# Designing a minibinder against a GntR-family regulator

W170 is the most distinctive residue of this site: a broad aromatic side chain that can also hydrogen-bond, set among the basic residues R158, K167, R174 and R175. It belongs to the target, a GntR-family transcriptional regulator from Roseobacteraceae; proteins of this family are typically bacterial DNA-binding repressors or activators. Besides this basic patch, the site offers a greasier area around V129, I133 and T151, and an edge near F31, D35 and D39.

The binder is a 65-residue minibinder with a loop at its start and three helices. Every structure here is a prediction, and every change in binding is a model's score of that predicted interface, not a laboratory measurement.

Target sequence: MTNAEDQPTAELTILQLLAGTVLDANQNITFQIFDILRDLIVSVRLRPGQRLSEKEIAAALCTSKTPVREAMIRLDEIKLVRIVPQSGTYVTKISVSRYRTACFIRLQLELGAVRGAALTPDPHQSIAVLDGILSQTAKAIAQEDDAAFCTLDDAFHRQLFIMAGFKDAWSTARRTQFDVNRVRHIRRMQRIITGPAQLADHQAIVDAIRAQDGARAEDALRAHIGDLDRQISALVRDDKMRGFIALEDSI

Starting binder sequence: MSFEFYDPFDFLDIVDDYGPSDFSEEDRERMRYLLRRYGSSFYRDYLVGILGMSEEEFEELLRRI

In silico complex, binder last:
């Protein structure tokens, strides 16, 4: 019996990944292509270093190459692909320096959110929402539903921003986190981090918020995310990550 | 030049911001896209299952979009 968890992550063709995807002709085609490809890159279904063909993407999506090229330019602007003249377009590898910056931003914003959440007056309804998210996360883990797990992980962290009074900051914060999210997906694919361990970390944060203990909530978040030095060390010293990391000036 | 992209939770923010008032056409188009992209079952599970919206309120929400 073949267990998919025992197989290395295979690089899927773009045709395989886009099978069944239908663009809505009534909305901006370039935006839809951008959104779809960004999601595949961030979720590591398009792997770091993978070559992308505009012709194959256009064929798979039943569209011309022009909006595909426009989407690729936008992906290049946010550093998710690199357009290399006369060679092709490639999904970027993880830059250690950009990852360090993203981790710094995430840690500072999330520490502020979790402290604010723990200091919220009258937190009962907001804690009920956190408990509901954790309950659904446990269900997603039991069902091996990775997509639901990842969305509920995002929902958990977003709720901290809401409780702290910074709901409007969530979408801005997310725009800085593409490489953090790519690394998280790679680690889950390689079983370096697991759903039950992450759920336990989230429960410790909720317990600290329920106790209205800001210092404890910050400590629980640091234990969950890791200090900046620990996050960078984990990336660069992990042999399982080596193939995904850019070698200084390489893609 | 910024390029807009959708956060699946933008749907929830739009619902929260408008309450009983009508959605703008721009917001309706964004919500329709998000429903196709992420599925109405995801939003039902979240709005009804976690946030406590009634099934009737969720169905009315879908009619407004």
């Amino acid at each position: 019996m073949t267990n998919a968890e025992d197989q290395p992550t295979a690089e899927l063709t773009i045709l395989q990944l886009l099978a069944g995807t239908v663009l809505d002709a009534n909305q901006n085609i370039t935006f839809q292509i951008f959104d779809i490809l960004r999601d595949l890159i961030v979720s590591v279904r398009l792997r770091p270093g993978q070559r992308l063909s505009e012709k194959e993407i256009a064929a798979a999506l039943c569209t011309s190459k022009t909006p595909v090229r426009e989407a690729m330019i936008r992906l290049d602007e946010i550093k998710l692909v690199r357009i290399v003249p006369q060679s092709g377009t490639y999904v970027t590898k993880i830059s250690v320096s950009r990852y360090r910056t993203a981790c710094f931003i995430r840690l500072q914003l999330e520490l502020g959110a979790v402290r604010g959440a723990a200091l919220t007056p009258d937190p009962h309804q907001s804690i009920a929402v956190l408990d509901g998210i954790l309950s659904q996360t446990a269900k997603a883990i039991a069902q091996e539903d990775d997509a639901a797990f990842c969305t509920l992980d995002d929902a958990f962290h977003r709720q901290l921003f809401i409780m702290a009074g910074f709901k409007d900051a969530w979408s801005t914060a997310r725009r800085t986190q593409f490489d953090v999210n790519r690394v998280r997906h790679i680690r889950r694919m390689q079983r370096i981090i697991t759903g039950p361990a992450q759920l336990a970390d989230h429960q410790a944060i909720v317990d600290a918020i329920r106790a209205q203990d800001g210092a404890r909530a910050e400590d629980a978040l640091r234990a969950h995310i890791g200090d900046l030095d620990r996050q960078i060390s984990a990336l660069v010293r992990d042999d399982k990550m080596r193939g995904f990391i850019a070698l200084e000036d390489s893609i | 030049m910024s390029f807009e992209f959708y956060d699946p939770f933008d749907f929830l923010d739009i619902v929260d911001d408008y309450g009983p008032s009508d959605f703008s056409e721009e917001d309706r188009e964004r919500m329709r896209y998000l429903l196709r992209r992420y599925g109405s079952s995801f939003y039902r599970d979240y709005l009804v299952g976690i946030l406590g919206m009634s099934e009737e309120e969720f169905e009315e929400l879908l009619r407004r979009i």

In the starting model, the binder's D7 hydrogen-bonds to W170 and forms a salt bridge with R174. D13, D16 and D17 on helix 1 face R158 and K167. F3, F5 and Y6 in the loop supply aromatic contacts, R36 and R37 on helix 2 pair with target acids, and I50 on helix 3 covers the greasy area. Each trial below makes its substitution in the current lead, which at first is this starting design.

## Trial 1: M31Q

With M31Q installed, the design is predicted to prove an inferior binder. M31 sits on helix 2 and has no steady contact with the target, and neither does Q31. Elsewhere, F9 gains a contact with T151 while D16 loses its salt bridge with K167. The substitution trades a greasy side chain for a polar one, but the contacts do not show why that should matter here. The current lead stays the starting design.

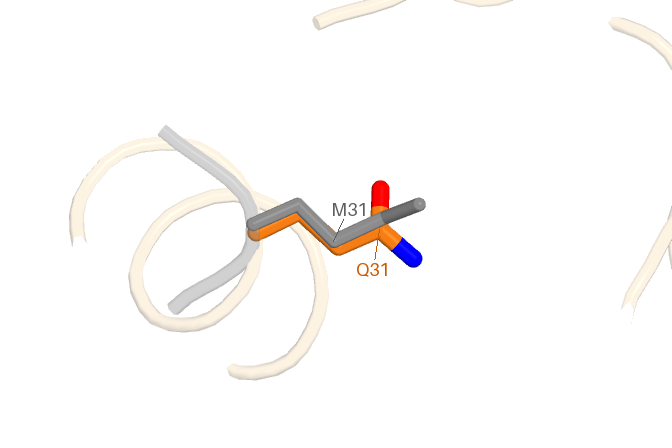
Close-up of M31Q, old side chain gray and new one orange, with no target residue near enough to be drawn in blue. Only one of the repeated predictions is pictured each time, with dashes for its possible hydrogen bonds; the discussion ignores those that don't recur across predictions.

## Trial 2: F3N

As for F3N, the binder ends up binding about as well as before, by the model's estimate. F3, in the opening loop, lies against the target's T30, F31, F34 and R74. The small, polar N3 gives all of that up and comes only marginally near R175. Perhaps the ring's contacts add little at this edge of the interface. The lead is unchanged.

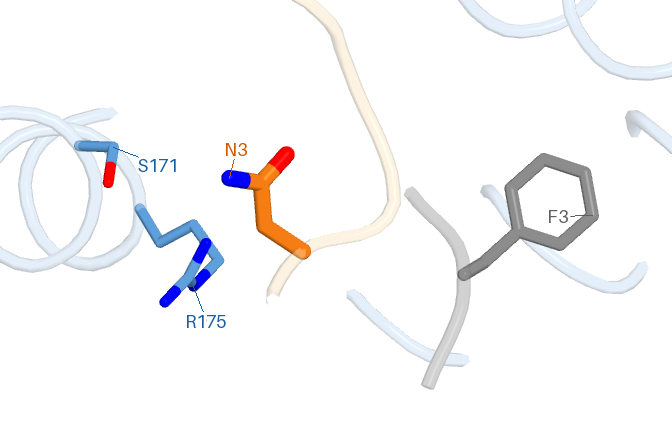
Close-up of F3N, with the old binder laid onto the new pose and target residues S171 and R175 drawn.

## Trial 3: F3Y

F3Y in the binder is expected to leave affinity for the target intact. The same loop position now keeps its aromatic ring and adds a hydroxyl. Y3 rests on the target's I78 instead of the T30, F31, F34 and R74 group, while F9 picks up T151 and Y46 picks up I133. As with asparagine here, a changed set of contacts comes with no clear change in prediction, which suggests a tolerant position. The lead stands.

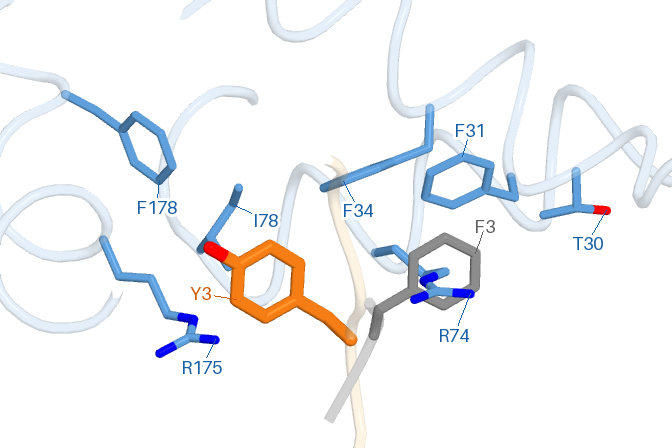
Close-up of F3Y, with target residues T30, F31, F34, R74, I78, R175 and F178 drawn.

## Trial 4: Y6L

With Y6L installed, the design is predicted to prove an equivalent binder. Y6 is a loop residue that packs against the target's F31, and L6 does the same without a ring or hydroxyl. F9 also gains T151. A likely reading is that F31 needs a greasy partner here, not specifically an aromatic one. The substitution is not carried forward.

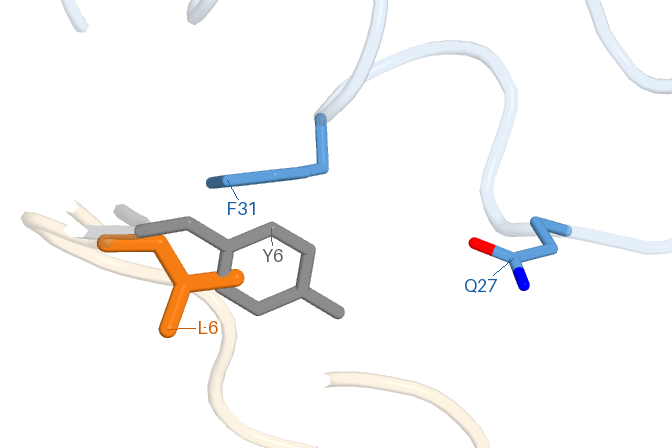
Close-up of Y6L, with target residues Q27 and F31 drawn.

## Trial 5: I50A

As for I50A, the binder ends up binding much worse in the model. I50, on helix 3, reaches V129, G132, I133 and Q136 of the target. A50 is too short to keep more than I133. Y38 gains a hydrogen bond to D39, but this does not rescue the prediction. The probable cause is lost greasy contact area where the target is itself largely nonpolar. The lead remains the starting design.

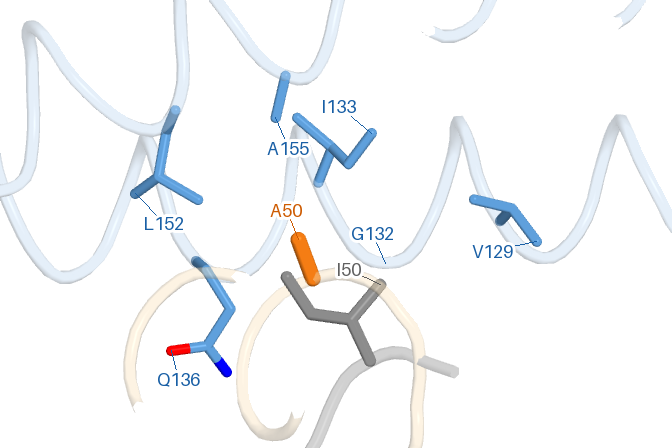
Close-up of I50A, with target residues V129, G132, I133, Q136, L152 and A155 drawn.

## Trial 6: D16E

D16E in the binder is expected to raise affinity for the target. On helix 1, D16 forms a salt bridge with K167; E16 keeps that one and adds another with R158. Glutamate carries the same negative charge on a side chain one carbon longer, which plausibly lets it serve both basic residues. F9 gains T151 and Y46 swaps A155 for I133, while R36 loses its salt bridge with D24. D16E is carried forward, and the current lead now has E16.

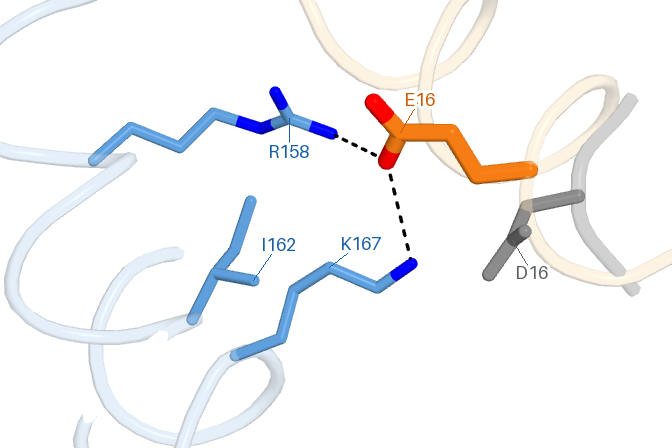
Close-up of D16E, with target residues R158, I162 and K167 drawn.

## Trial 7: L51F

With L51F installed, the design is predicted to prove an inferior binder. L51 is a helix 3 residue packed against the target's V129. F51 is just as greasy but bulkier, and it holds no steady contact with the target. Y38 does gain a hydrogen bond to D39. The larger ring probably does not fit where leucine did. The lead keeps L51.

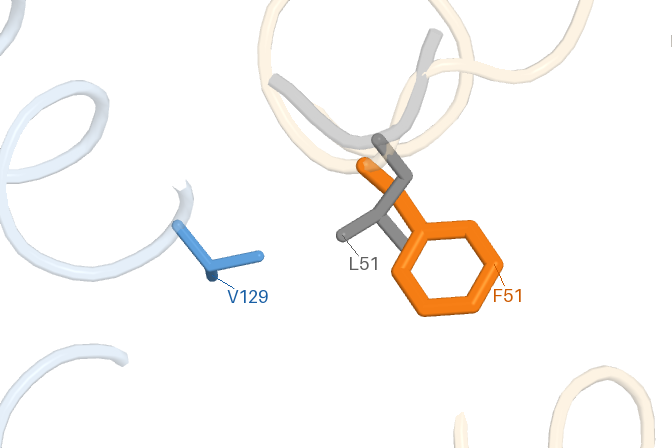
Close-up of L51F, with target residue V129 drawn.

## Trial 8: F5Y and Y6L

As for F5Y with Y6L, the binder ends up binding about as well as before, according to the prediction. Both positions are in the loop. Y5 holds the same three target residues as F5, namely R38, R175 and F178, and L6 stays on F31 as Y6 did. The backbone of E29 gains a hydrogen bond to Q27. Retained contacts fit the unchanged prediction, and Y6L on its own was also neutral. Neither substitution is kept.

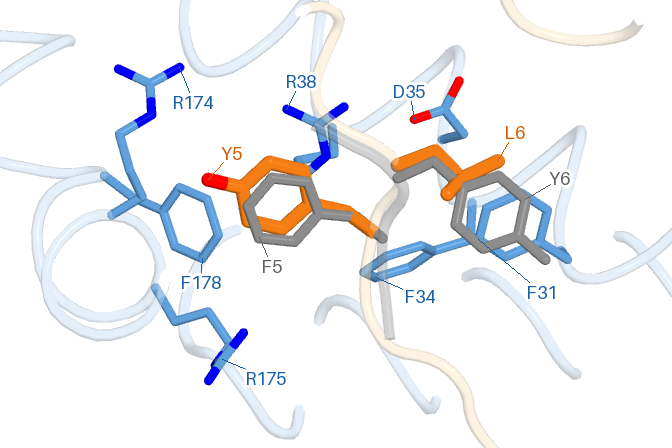
Close-up of F5Y and Y6L, with target residues F31, F34, D35, R38, R174, R175 and F178 drawn.

## Trial 9: D45T

D45T in the binder is expected to raise affinity for the target. D45, on helix 3, only grazes Q136, whereas T45 packs against it. One possible reason is that uncharged threonine settles more easily beside uncharged Q136. Other contacts move too: R36 regains its salt bridge with D24, Y38 bonds to D39 and F42 reaches L152, while F9 loses T151, Y33 loses Q27 and Y46 loses I133. D45T is carried forward, so the lead now has E16 and T45.

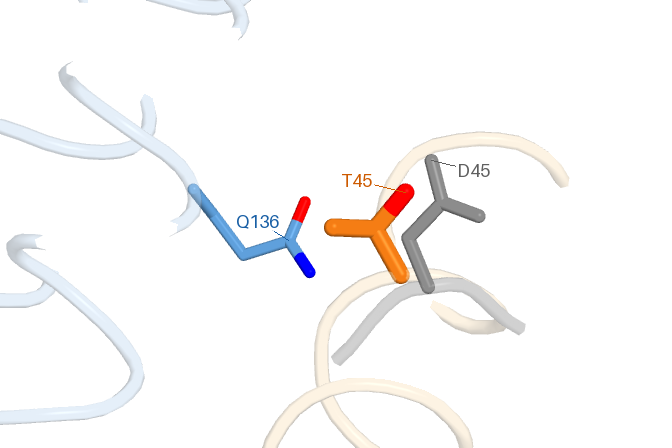
Close-up of D45T, with target residue Q136 drawn.

## Trial 10: R37N and Y38P

With R37N and Y38P installed, the design is predicted to prove a far inferior binder. On helix 2, R37 packs on the target's I36 and forms a salt bridge with D39, which also accepts a hydrogen bond from Y38. N37 and P38 have no steady contact. In the loop, F3 loses R74 and F5 loses R38 and R175. Lost charge pairing and proline's tendency to disrupt helices may both contribute, but the trial cannot separate them. The lead is unchanged.

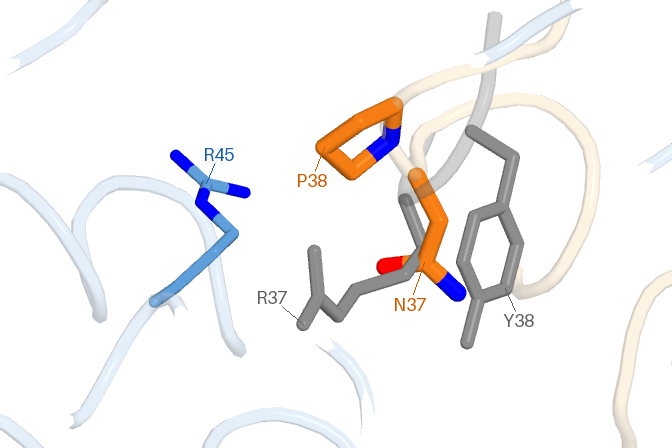
Close-up of R37N and Y38P, with the old binder laid onto the new pose and target residue R45 drawn.

## Trial 11: L34A

As for L34A, the binder ends up binding about as well as before in the model. L34 is on helix 2 without a steady target contact, and A34 has none either. The one listed change is elsewhere, where Y46 loses a hydrogen bond to R158. A position away from the target can plausibly lose bulk at little cost. The lead keeps L34.

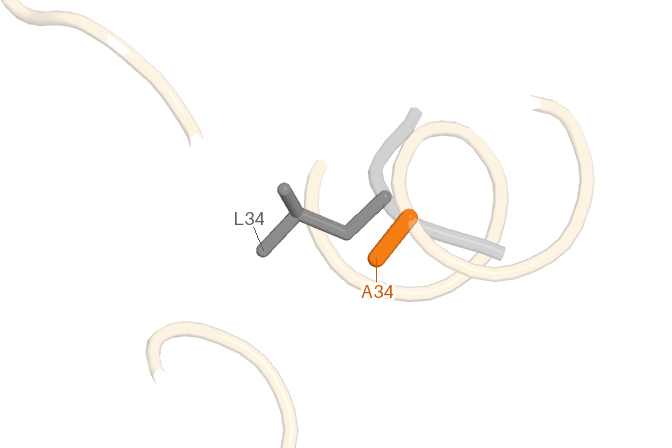
Close-up of L34A, with no target residue near enough to be drawn.

## Trial 12: F5D and E16W

F5D with E16W in the binder is expected to lower affinity for the target by a wide margin. D5 gains a salt bridge with R175 but gives up R38 and F178. W16 has no steady contact, so the salt bridges from E16 to R158 and K167 vanish. D13 picks up K167, D7 packs on R174 and Y6's backbone bonds to R174, while F42 loses L152 and Y46 loses R158. Losing a charge beside two basic residues probably hurts, though the share of each substitution is unknown. The lead stays put.

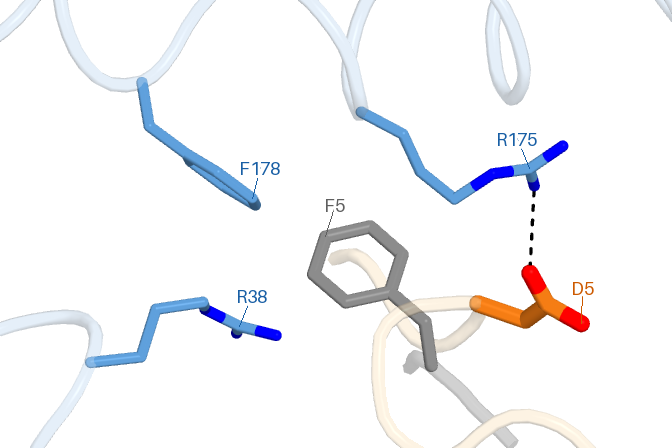
Close-up of F5D, with target residues R38, R175 and F178 drawn.

## Trial 13: L12D and Y33N

With L12D and Y33N installed, the design is predicted to prove a far inferior binder. On helix 1, D12 gains a salt bridge with R158, which L12 merely brushes. On helix 2, Y33 packs on F31, Q32 and D35 and hydrogen-bonds to D35; N33 keeps none of this. The whole pose shifts, and E16 loses R158 while D17 loses K167. The smaller N33 may anchor helix 2 poorly, but the pair cannot be untangled. Neither substitution is kept.

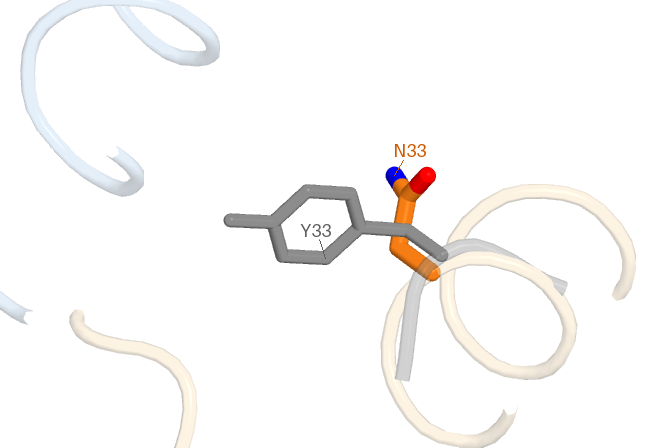
Close-up of Y33N, with the old binder laid onto the new pose and no target residue near enough to be drawn.

## Trial 14: L12Y and D13Y

As for L12Y with D13Y, the binder ends up binding much worse, the model predicts. Y12 only brushes R158, as L12 does. D13 has a salt bridge with R158 and packs on K167; Y13 packs on both and hydrogen-bonds to K167's backbone. Meanwhile F5 loses F178, Y33 loses D35 and F42 loses L152. Two bulky rings on helix 1 may crowd the interface, though which one matters is unclear. The lead holds.

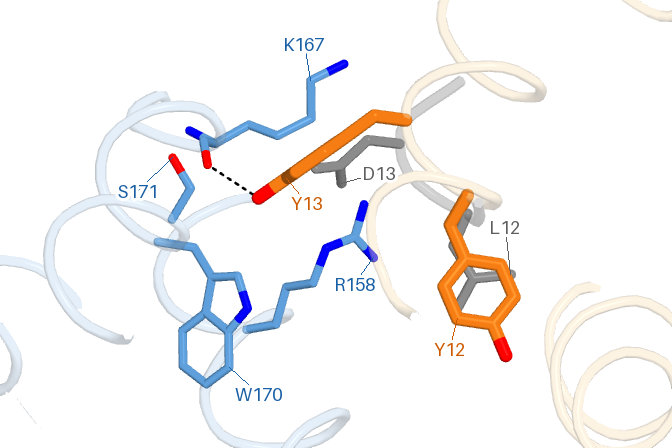
Close-up of L12Y and D13Y, with target residues R158, K167, W170 and S171 drawn.

## Trial 15: E16Y

E16Y in the binder is expected to lower affinity for the target. Y16 makes no steady contact, so both salt bridges from E16, to R158 and K167, are gone. D13 gains one with K167, and R36 trades its salt bridge with D24 for a hydrogen bond to V22's backbone. F42 also loses L152 and Y46 loses R158. Tyrosine lacks the negative charge that these basic neighbors favor, a likely reason for the drop. E16 stays in the lead.

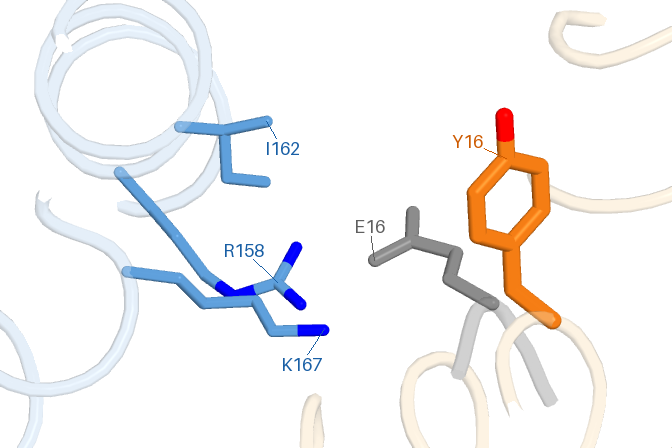
Close-up of E16Y, with target residues R158, I162 and K167 drawn.

## Trial 16: P8R and D13A

With P8R and D13A installed, the design is predicted to prove a superior binder. Both positions are on helix 1. P8 has no steady contact, while R8 packs on T151 and hydrogen-bonds to it. D13 gives up its salt bridge with R158, leaving A13 just grazing R158 and K167. R36 gains a hydrogen bond to V22's backbone, and Y46 loses R158. The new polar contact at T151 may outweigh the lost charge, but the two effects are not isolated. Both substitutions are carried forward.

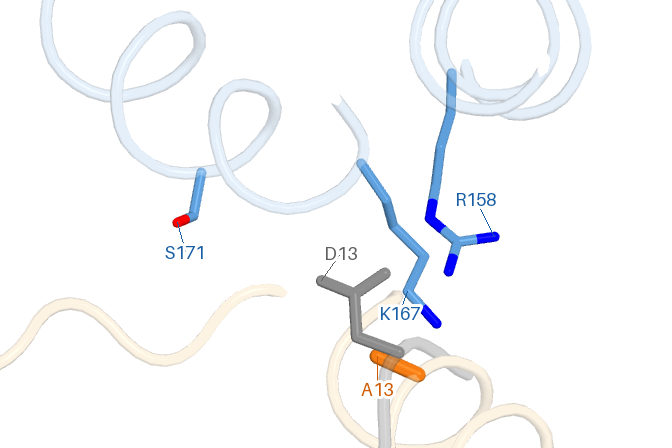
Close-up of D13A, with target residues R158, K167 and S171 drawn.

## The final design

The best design overall carries D16E, D45T, P8R and D13A, and is predicted to bind far better than the starting one.

Final binder sequence: MSFEFYDRFDFLAIVEDYGPSDFSEEDRERMRYLLRRYGSSFYRTYLVGILGMSEEEFEELLRRI

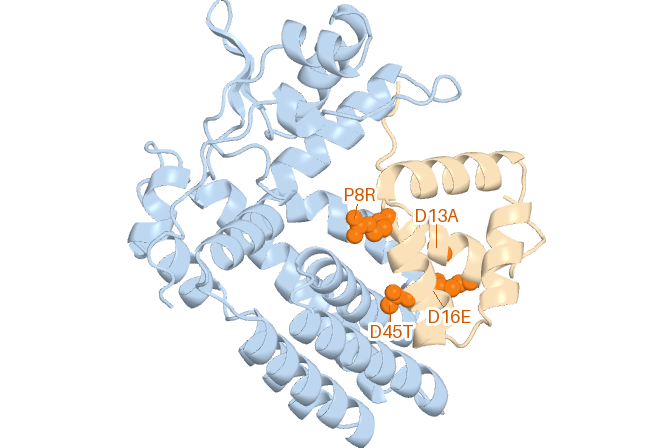
The whole final complex, target pale blue and binder pale orange, with the side chains that differ from the start as orange spheres.

## What this target wants from a binder

The predictions favor a negative charge at binder position 16, facing R158 and K167. Glutamate does better than aspartate, tyrosine does worse, and tryptophan fails in a pair. More acid is not always better: D13A belongs to an improved pair, and an added acid at position 12 belongs to a poor one. D7, E4 and D17 also pair with basic target residues in the final model, but they are untested.

On helix 3, the predictions favor isoleucine at 50 and leucine at 51, greasy side chains of the right size for the area around V129; alanine at 50 and phenylalanine at 51 both cost binding. Threonine at 45 suits Q136 better than aspartate does.

In the loop, position 3 tolerates change, and position 6 accepts leucine or tyrosine against F31. Position 5 seems to want an aromatic ring, since tyrosine is neutral in a pair while aspartate appears in a poor one. On helix 2, keeping Y33, R37 and Y38 is the cautious choice, because they contact the target and the pairs that replace them fare badly. Arginine at 8, reaching T151, is promising but tested only alongside D13A.